# Reading a minibinder's interface with an SMI1/KNR4 family protein

Our target is an SMI1/KNR4 family protein from Bacteroidaceae, and we begin with a helical minibinder of 94 residues.

Target sequence: MEELRIIGKPTIYGDLDFLDRFSFTNGRKFPTSYQKFVKRFGYGRVLGEWFIYIPMGDYGDSWNIRSEEIRSTYYDDVIQGELWFDLEPDGTIEIVKQLVPFAQSENGYYLFWNIASQPIINEFDIYITDFRGLGVRKVATSIDELIDKMIDKNRFNEVMPLFCQEPYSPIFECIEELH

Starting binder: MSEEEIMQKLLRKVKEKSLKEVDELLEEAKYNYHRRKDIYKFLQIMQKGMKELFRDLKKEGLDSKEIRKFIPTEAAEFAEKAHKEFMKELDKIR

Predicted starting complex, target first:
Amino acid sequence: MEELRIIGKPTIYGDLDFLDRFSFTNGRKFPTSYQKFVKRFGYGRVLGEWFIYIPMGDYGDSWNIRSEEIRSTYYDDVIQGELWFDLEPDGTIEIVKQLVPFAQSENGYYLFWNIASQPIINEFDIYITDFRGLGVRKVATSIDELIDKMIDKNRFNEVMPLFCQEPYSPIFECIEELH
Amino acid sequence: MSEEEIMQKLLRKVKEKSLKEVDELLEEAKYNYHRRKDIYKFLQIMQKGMKELFRDLKKEGLDSKEIRKFIPTEAAEFAEKAHKEFMKELDKIR
Repeated sequence: MEELRIIGKPTIYGDLDFLDRFSFTNGRKFPTSYQKFVKRFGYGRVLGEWFIYIPMGDYGDSWNIRSEEIRSTYYDDVIQGELWFDLEPDGTIEIVKQLVPFAQSENGYYLFWNIASQPIINEFDIYITDFRGLGVRKVATSIDELIDKMIDKNRFNEVMPLFCQEPYSPIFECIEELH
Repeated sequence: MSEEEIMQKLLRKVKEKSLKEVDELLEEAKYNYHRRKDIYKFLQIMQKGMKELFRDLKKEGLDSKEIRKFIPTEAAEFAEKAHKEFMKELDKIR
């Protein structure tokens, strides 16, 4: 994993006991790359515009709250057969049923784990879509790989669409107080 | 009316409704500013509009494949423009 330059002081790490003990309904745990990310950086702004949500109990940006909000505002209608967005190239109804959100950008992109997958031991395939419904794409096999792609001028379009001209800055801006 | 004309008419209705909701969000943000929450609500307004557009086009009998081509092409341009303007206006409130 490329080193992110830390701006500020890592302060808010969230509920680390929950991070360690949580299991999805299929018995899988949070992926190793996520656990390492949370323990190293905590909560903050990633790559200049992204938030990787972490477990923070009842705080509004806690992973358990934001994950459900993204899922309910975005995918519940898929199950009802009101598919308003493109599944191509990598999405299917079966995959969408297994997607669990974990990150969001200020530009309306969303990142998900396919919790039915195991491309690497204790990892999930990572999928991206956006608020405009431009499709569902498999983009990485770990958070480490995802970040490496997003900061690399030769690989960032493996994650972000071609009209995005520049890779992200390799920074993590720490949030030191919850408001 | 042609399929294209139906799609453009319904898109225009959704654009007008979505912009009204965005204006209301911006007015409320002047009194209760919270950057991340305001961005989340903007994205929800846009997604709700796209869901409504899809539903309305389906009721007109259009094929789901044609709708999925249309929405990302036409609604995405609107959503991008609206997003840029929203972020600009939101930054003025700080």

Let's walk across the site. The target offers aromatic side chains, including F51, W84 and F131, among charged ones such as D61, D77, E106 and R132. The binder meets them with its second and third helices.

Every structure and outcome I describe is computed rather than measured, and could be mistaken. Each mutant is built on the best design so far and compared with it.

## 1. L11F and L43I

Binder L11, in the first helix, has no steady contact with the target. L43, in the second, rests against the target's G108 and F131.

The predicted verdict on this pair: a neutral change, so we carry neither forward. F11 stays out of the interface, and I43 keeps both contacts. A hydrophobic side chain of the same size seems to serve here.

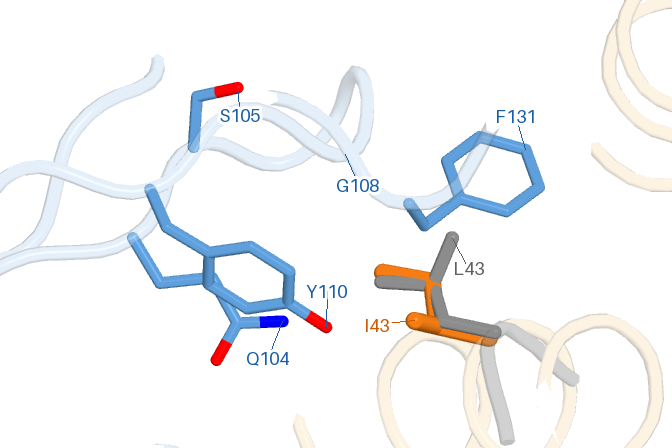
L43I beside the target's Q104, S105, G108, Y110 and F131, with the old side chain gray, the new one orange and target residues blue. Each close-up shows one of several predicted models, with close polar atoms joined by dashes; a bond that most other predictions lack is treated as absent in the text.

## 2. L43V

Now that same leucine, lying on the target's G108 and F131, becomes valine.

Swapping in L43V is expected to leave us a weaker binder. Valine still touches F131 but loses G108. One carbon smaller, it probably underfills the space beside that glycine.

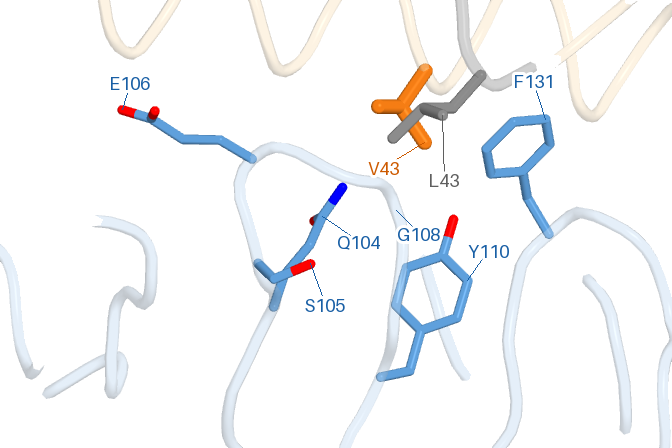
L43V near the target's Q104, G108, Y110 and F131.

## 3. I39R

Binder I39, in the second helix, leans on the target's E106.

Placed in the best design so far, I39R shifts predicted binding sharply for the worse. Yet R39 makes both a salt bridge and a backbone hydrogen bond with E106. Look at the neighbors, though: binder R35 loses its salt bridge to E106, and binder H83 its hydrogen bond. The newcomer may be displacing better-placed partners.

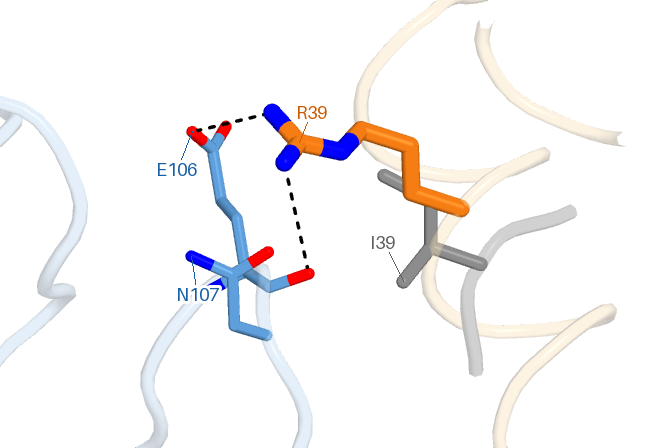
I39R with the target's E106 and N107.

## 4. R35Y

Binder R35, also in the second helix, pairs with the target's E106 while sitting near the like-charged R45.

In sum, R35Y is a predicted setback. Tyrosine only grazes E106. I infer that the salt bridge is worth more than relief from the nearby positive charge.

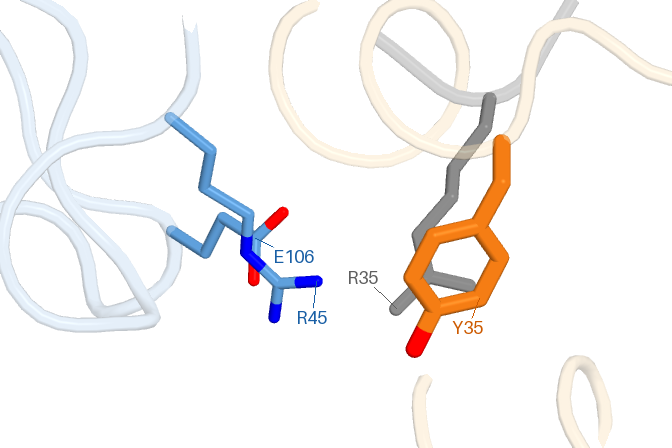
R35Y with the target's R45 and E106.

## 5. R36E and L43A

Binder R36 lies against the target's F51, hydrogen-bonds to Y59 and forms a salt bridge with D61. L43 covers the target's G108 and F131.

With these edits, we expect a far weaker binder. No reliable bound arrangement emerges, so we have no new contacts to read. Facing D61 with an acid and stripping away hydrophobic bulk could both hurt, but we cannot divide the blame.

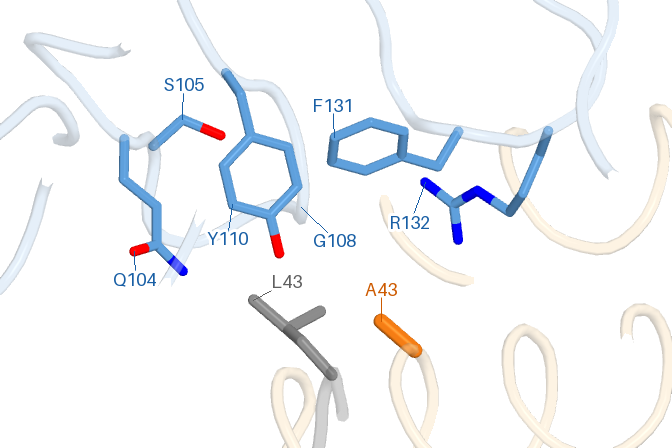
L43A amid the target's Q104, G108, Y110 and F131.

## 6. P72R

Over in the third helix, binder P72 just brushes the target's L134.

P72R shifts predicted binding strongly in our favor, and this mutant becomes the best design so far. R72 forms a salt bridge with the target's D86, a charge that proline could not answer. Elsewhere, binder R36 adds contacts with the target's Y43 and I175, while binder Y40 loses a hydrogen bond to its Y53. The new charge pair is the likely reason, though removing proline may also help the helix.

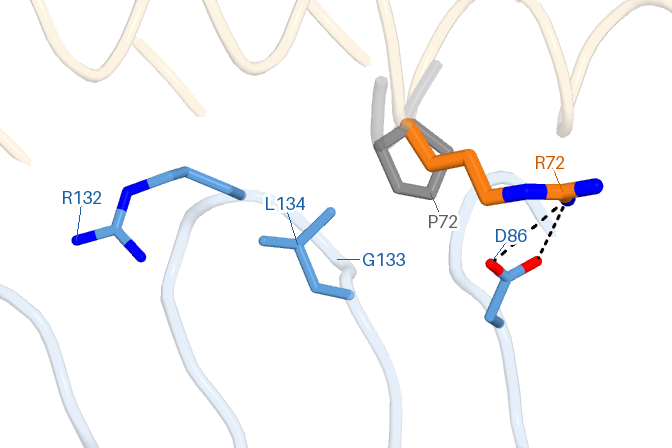
P72R with the target's D86, R132 and L134.

## 7. R35Q and F54E

Binder R35 has its salt bridge to the target's E106. F54, further along the second helix, nestles against the target's E82, L83 and W84.

Our summary for this pair: a large predicted setback. Q35 hardly reaches E106, and E54 retains only W84. We give up a charge pair and put an acid where a ring used to fit, and either may contribute.

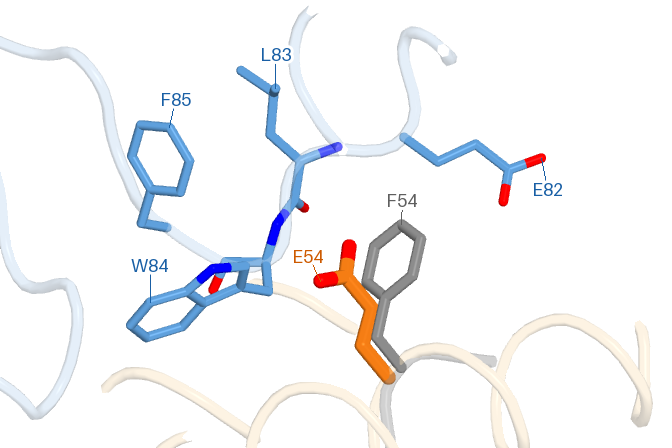
F54E against the target's E82, L83, W84 and F85.

## 8. H83V

Binder H83, in the third helix, hydrogen-bonds to the backbone of the target's E106 and touches N107 and F131.

Swapping in H83V should, by prediction, leave a much weaker binder. Valine keeps only F131, and some contacts elsewhere shift too. This spot appears to need histidine's reach and hydrogen bond.

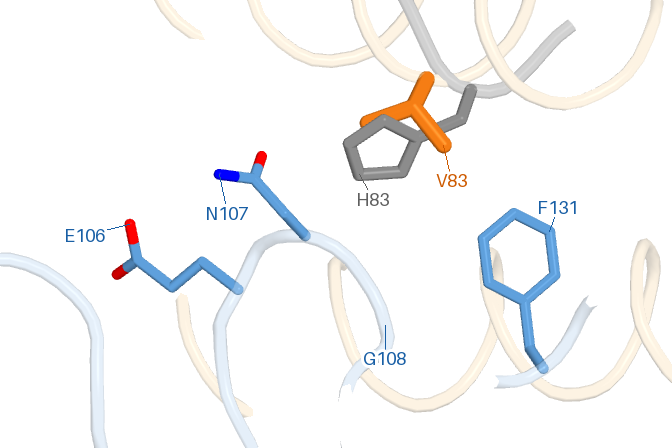
H83V near the target's E106, N107 and F131.

## 9. K37N and K51R

Both edits lie in the second helix. Binder K37 has no lasting target contact. K51 lies on the target's D77 and W84, with a salt bridge to D77 and a hydrogen bond to the T73 backbone.

Together they move predicted binding favorably, and both join P72R in the best design so far. N37 hydrogen-bonds to the target's R66. R51 keeps the D77 and W84 contacts but drops the T73 bond. A neutral amide plausibly suits R66 better than lysine does, but neither edit is tested alone.

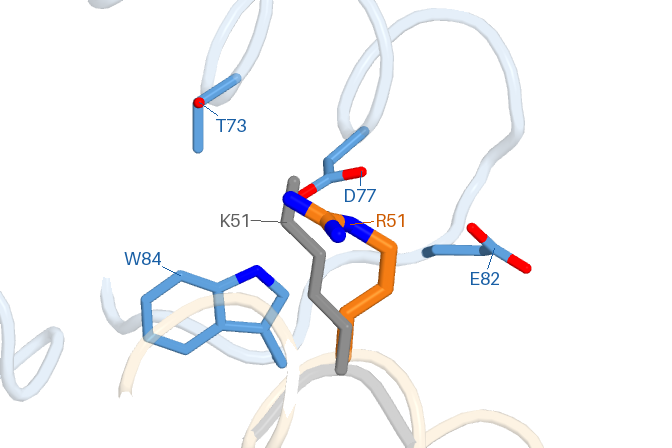
K51R with the target's T73, D77, E82 and W84.

## 10. R36K and L43V

By now, binder R36 hydrogen-bonds to the target's Y43 and Y59, touches F51 and I175, and pairs with D61. L43 contacts the target's Q104, G108, Y110 and F131.

The computed result: a setback. Lysine keeps the salt bridge but neither hydrogen bond, and valine loses Q104 and G108. Since L43V alone was already unfavorable, we cannot say what the lysine costs.

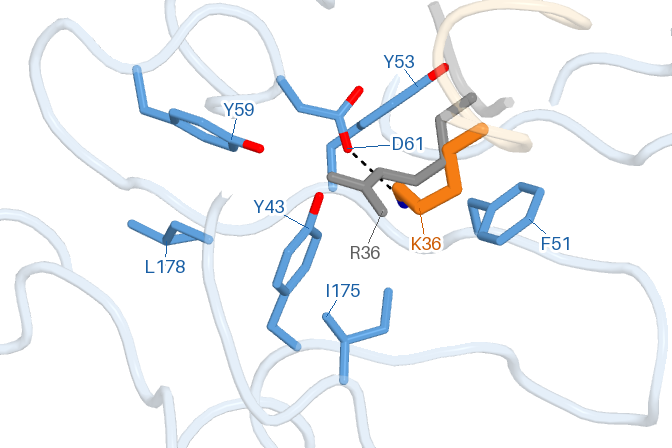
R36K among the target's Y43, F51, Y59, D61 and I175.

## 11. I71Y and R72Y

In the third helix, binder I71 touches the target's W84, and R72 pairs with its D86.

Two tyrosines here are predicted to give a weaker binder. Y71 still meets W84, and Y72 lies against D86 and L134 without a salt bridge. Losing that bridge is a plausible cause, although Y71 may share the responsibility.

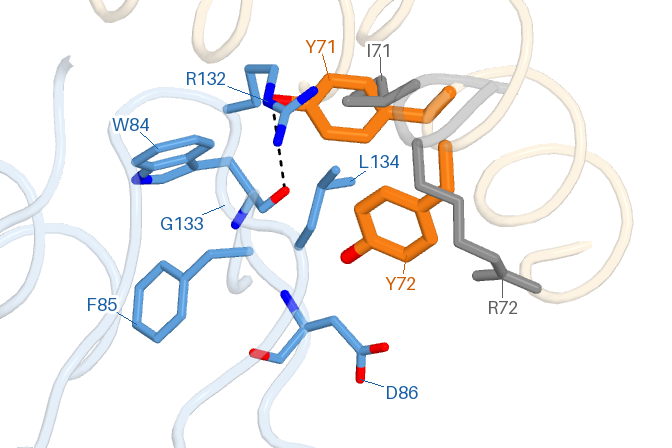
I71Y and R72Y beside the target's W84, D86 and L134.

## 12. E80D

Binder E80, in the third helix, forms a salt bridge with the target's R132.

E80D leaves predicted binding about where it was, so we keep glutamate. The shorter aspartate preserves the bridge, which suggests some freedom in the length of this acid.

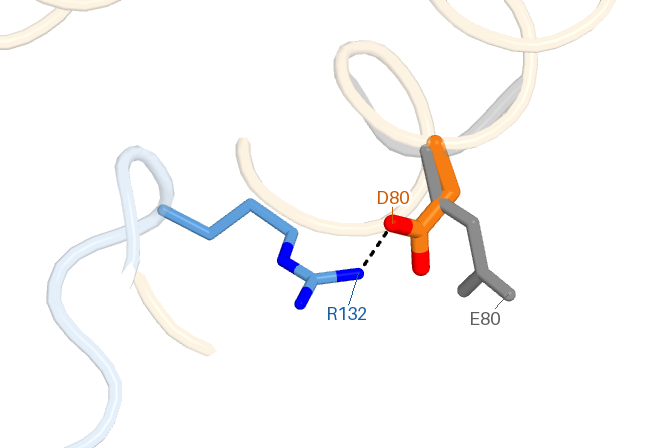
E80D with the target's R132.

## 13. Y40E and L43E

Binder Y40, in the second helix, spreads across the target's R66, E69, I70 and Q104. L43 sits on the target's Q104, G108, Y110 and F131.

For this pair, the prediction is a setback. Both glutamates hydrogen-bond to Q104, and E43 also to Y110, but E40 lands near the like-charged E69. The new bonds probably cannot repay the lost packing and the cost of burying charge.

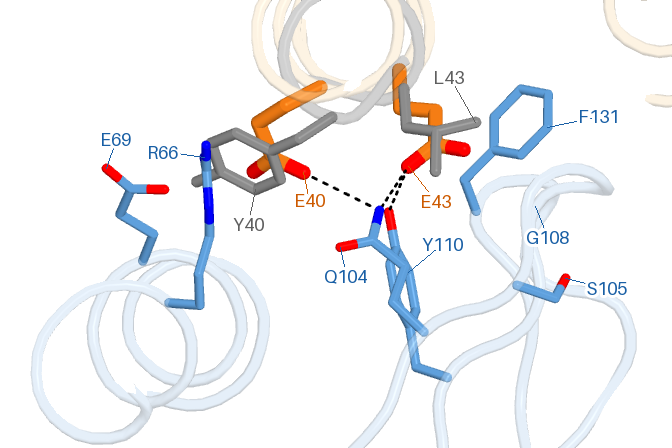
Y40E and L43E near the target's R66, E69, Q104, Y110 and F131.

## 14. R36A and A76H

Binder R36 has its network around the target's Y43, Y59 and D61. A76, in the third helix, touches the target's R132.

Swapping in both is expected to weaken binding. A36 contacts only F51, while H76 gains a hydrogen bond to R132 and reaches L134. I suspect the lost arginine network, but the histidine's own effect is unknown.

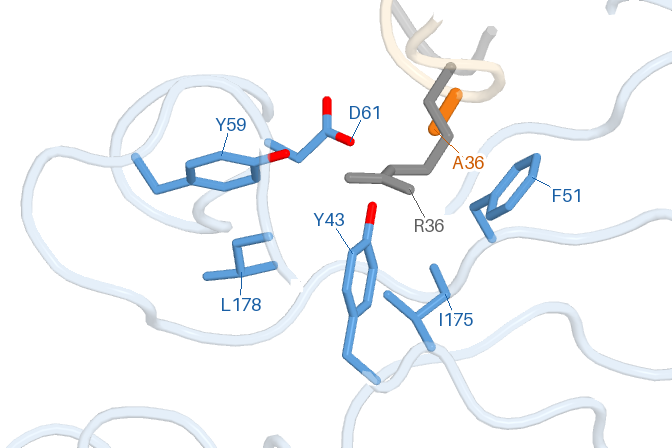
R36A among the target's Y43, F51, Y59, D61 and I175.

## 15. Y40F and E80D

Binder Y40 covers the target's R66, E69, I70 and Q104, and E80 pairs with its R132.

Placed in the best design so far, these edits leave modelled binding essentially unchanged, and we adopt neither. F40 keeps the same partners, and D80 keeps the salt bridge. The tyrosine's hydroxyl looks dispensable.

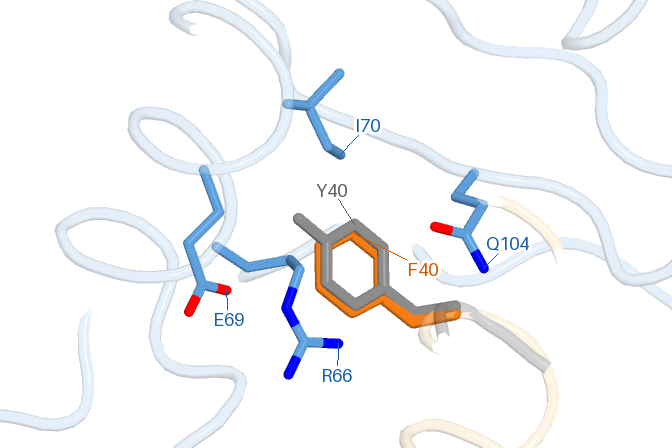
Y40F with the target's R66, E69, I70 and Q104.

## What this target wants

The best design overall is mutant 9, carrying K37N, K51R and P72R. It has a confidently modelled interface and is predicted to bind far better than our starting design.

Final binder: MSEEEIMQKLLRKVKEKSLKEVDELLEEAKYNYHRRNDIYKFLQIMQKGMRELFRDLKKEGLDSKEIRKFIRTEAAEFAEKAHKEFMKELDKIR

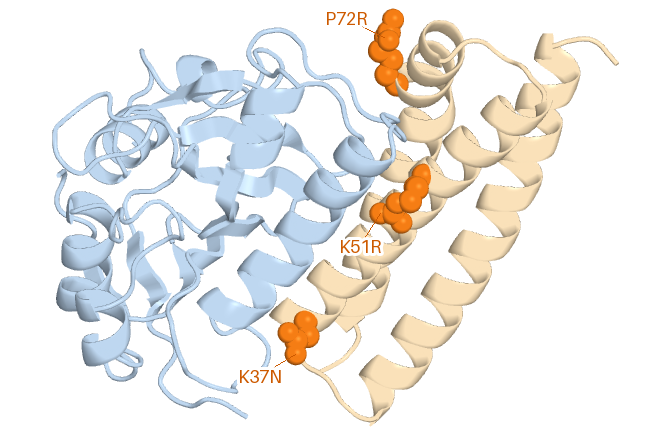
The final complex, with the target pale blue, the binder pale orange and the side chains that differ from the start as orange spheres.

So what do the predictions favor? In the middle, they favor well-fitted packing: leucine or isoleucine at binder position 43 against the target's G108 and F131, and an aromatic ring at 40. Phenylalanine at 54, beside the target's W84, also looks worth keeping, though it was only changed in a pair.

Around that core, they favor matched charges. Binder arginines at 35, 36, 51 and 72 face the target's E106, D61, D77 and D86, with the clearest single gain at 72. Either acid at binder position 80 serves the target's R132. Histidine at 83 bonds to the target's backbone, and asparagine at 37, favored together with R51, reaches the target's R66.

They argue against shrinking binder position 43, putting acids on the packing surface, giving up established salt bridges, and crowding the target's E106 with an arginine at 39. When you add a contact, always ask what its neighbors lose.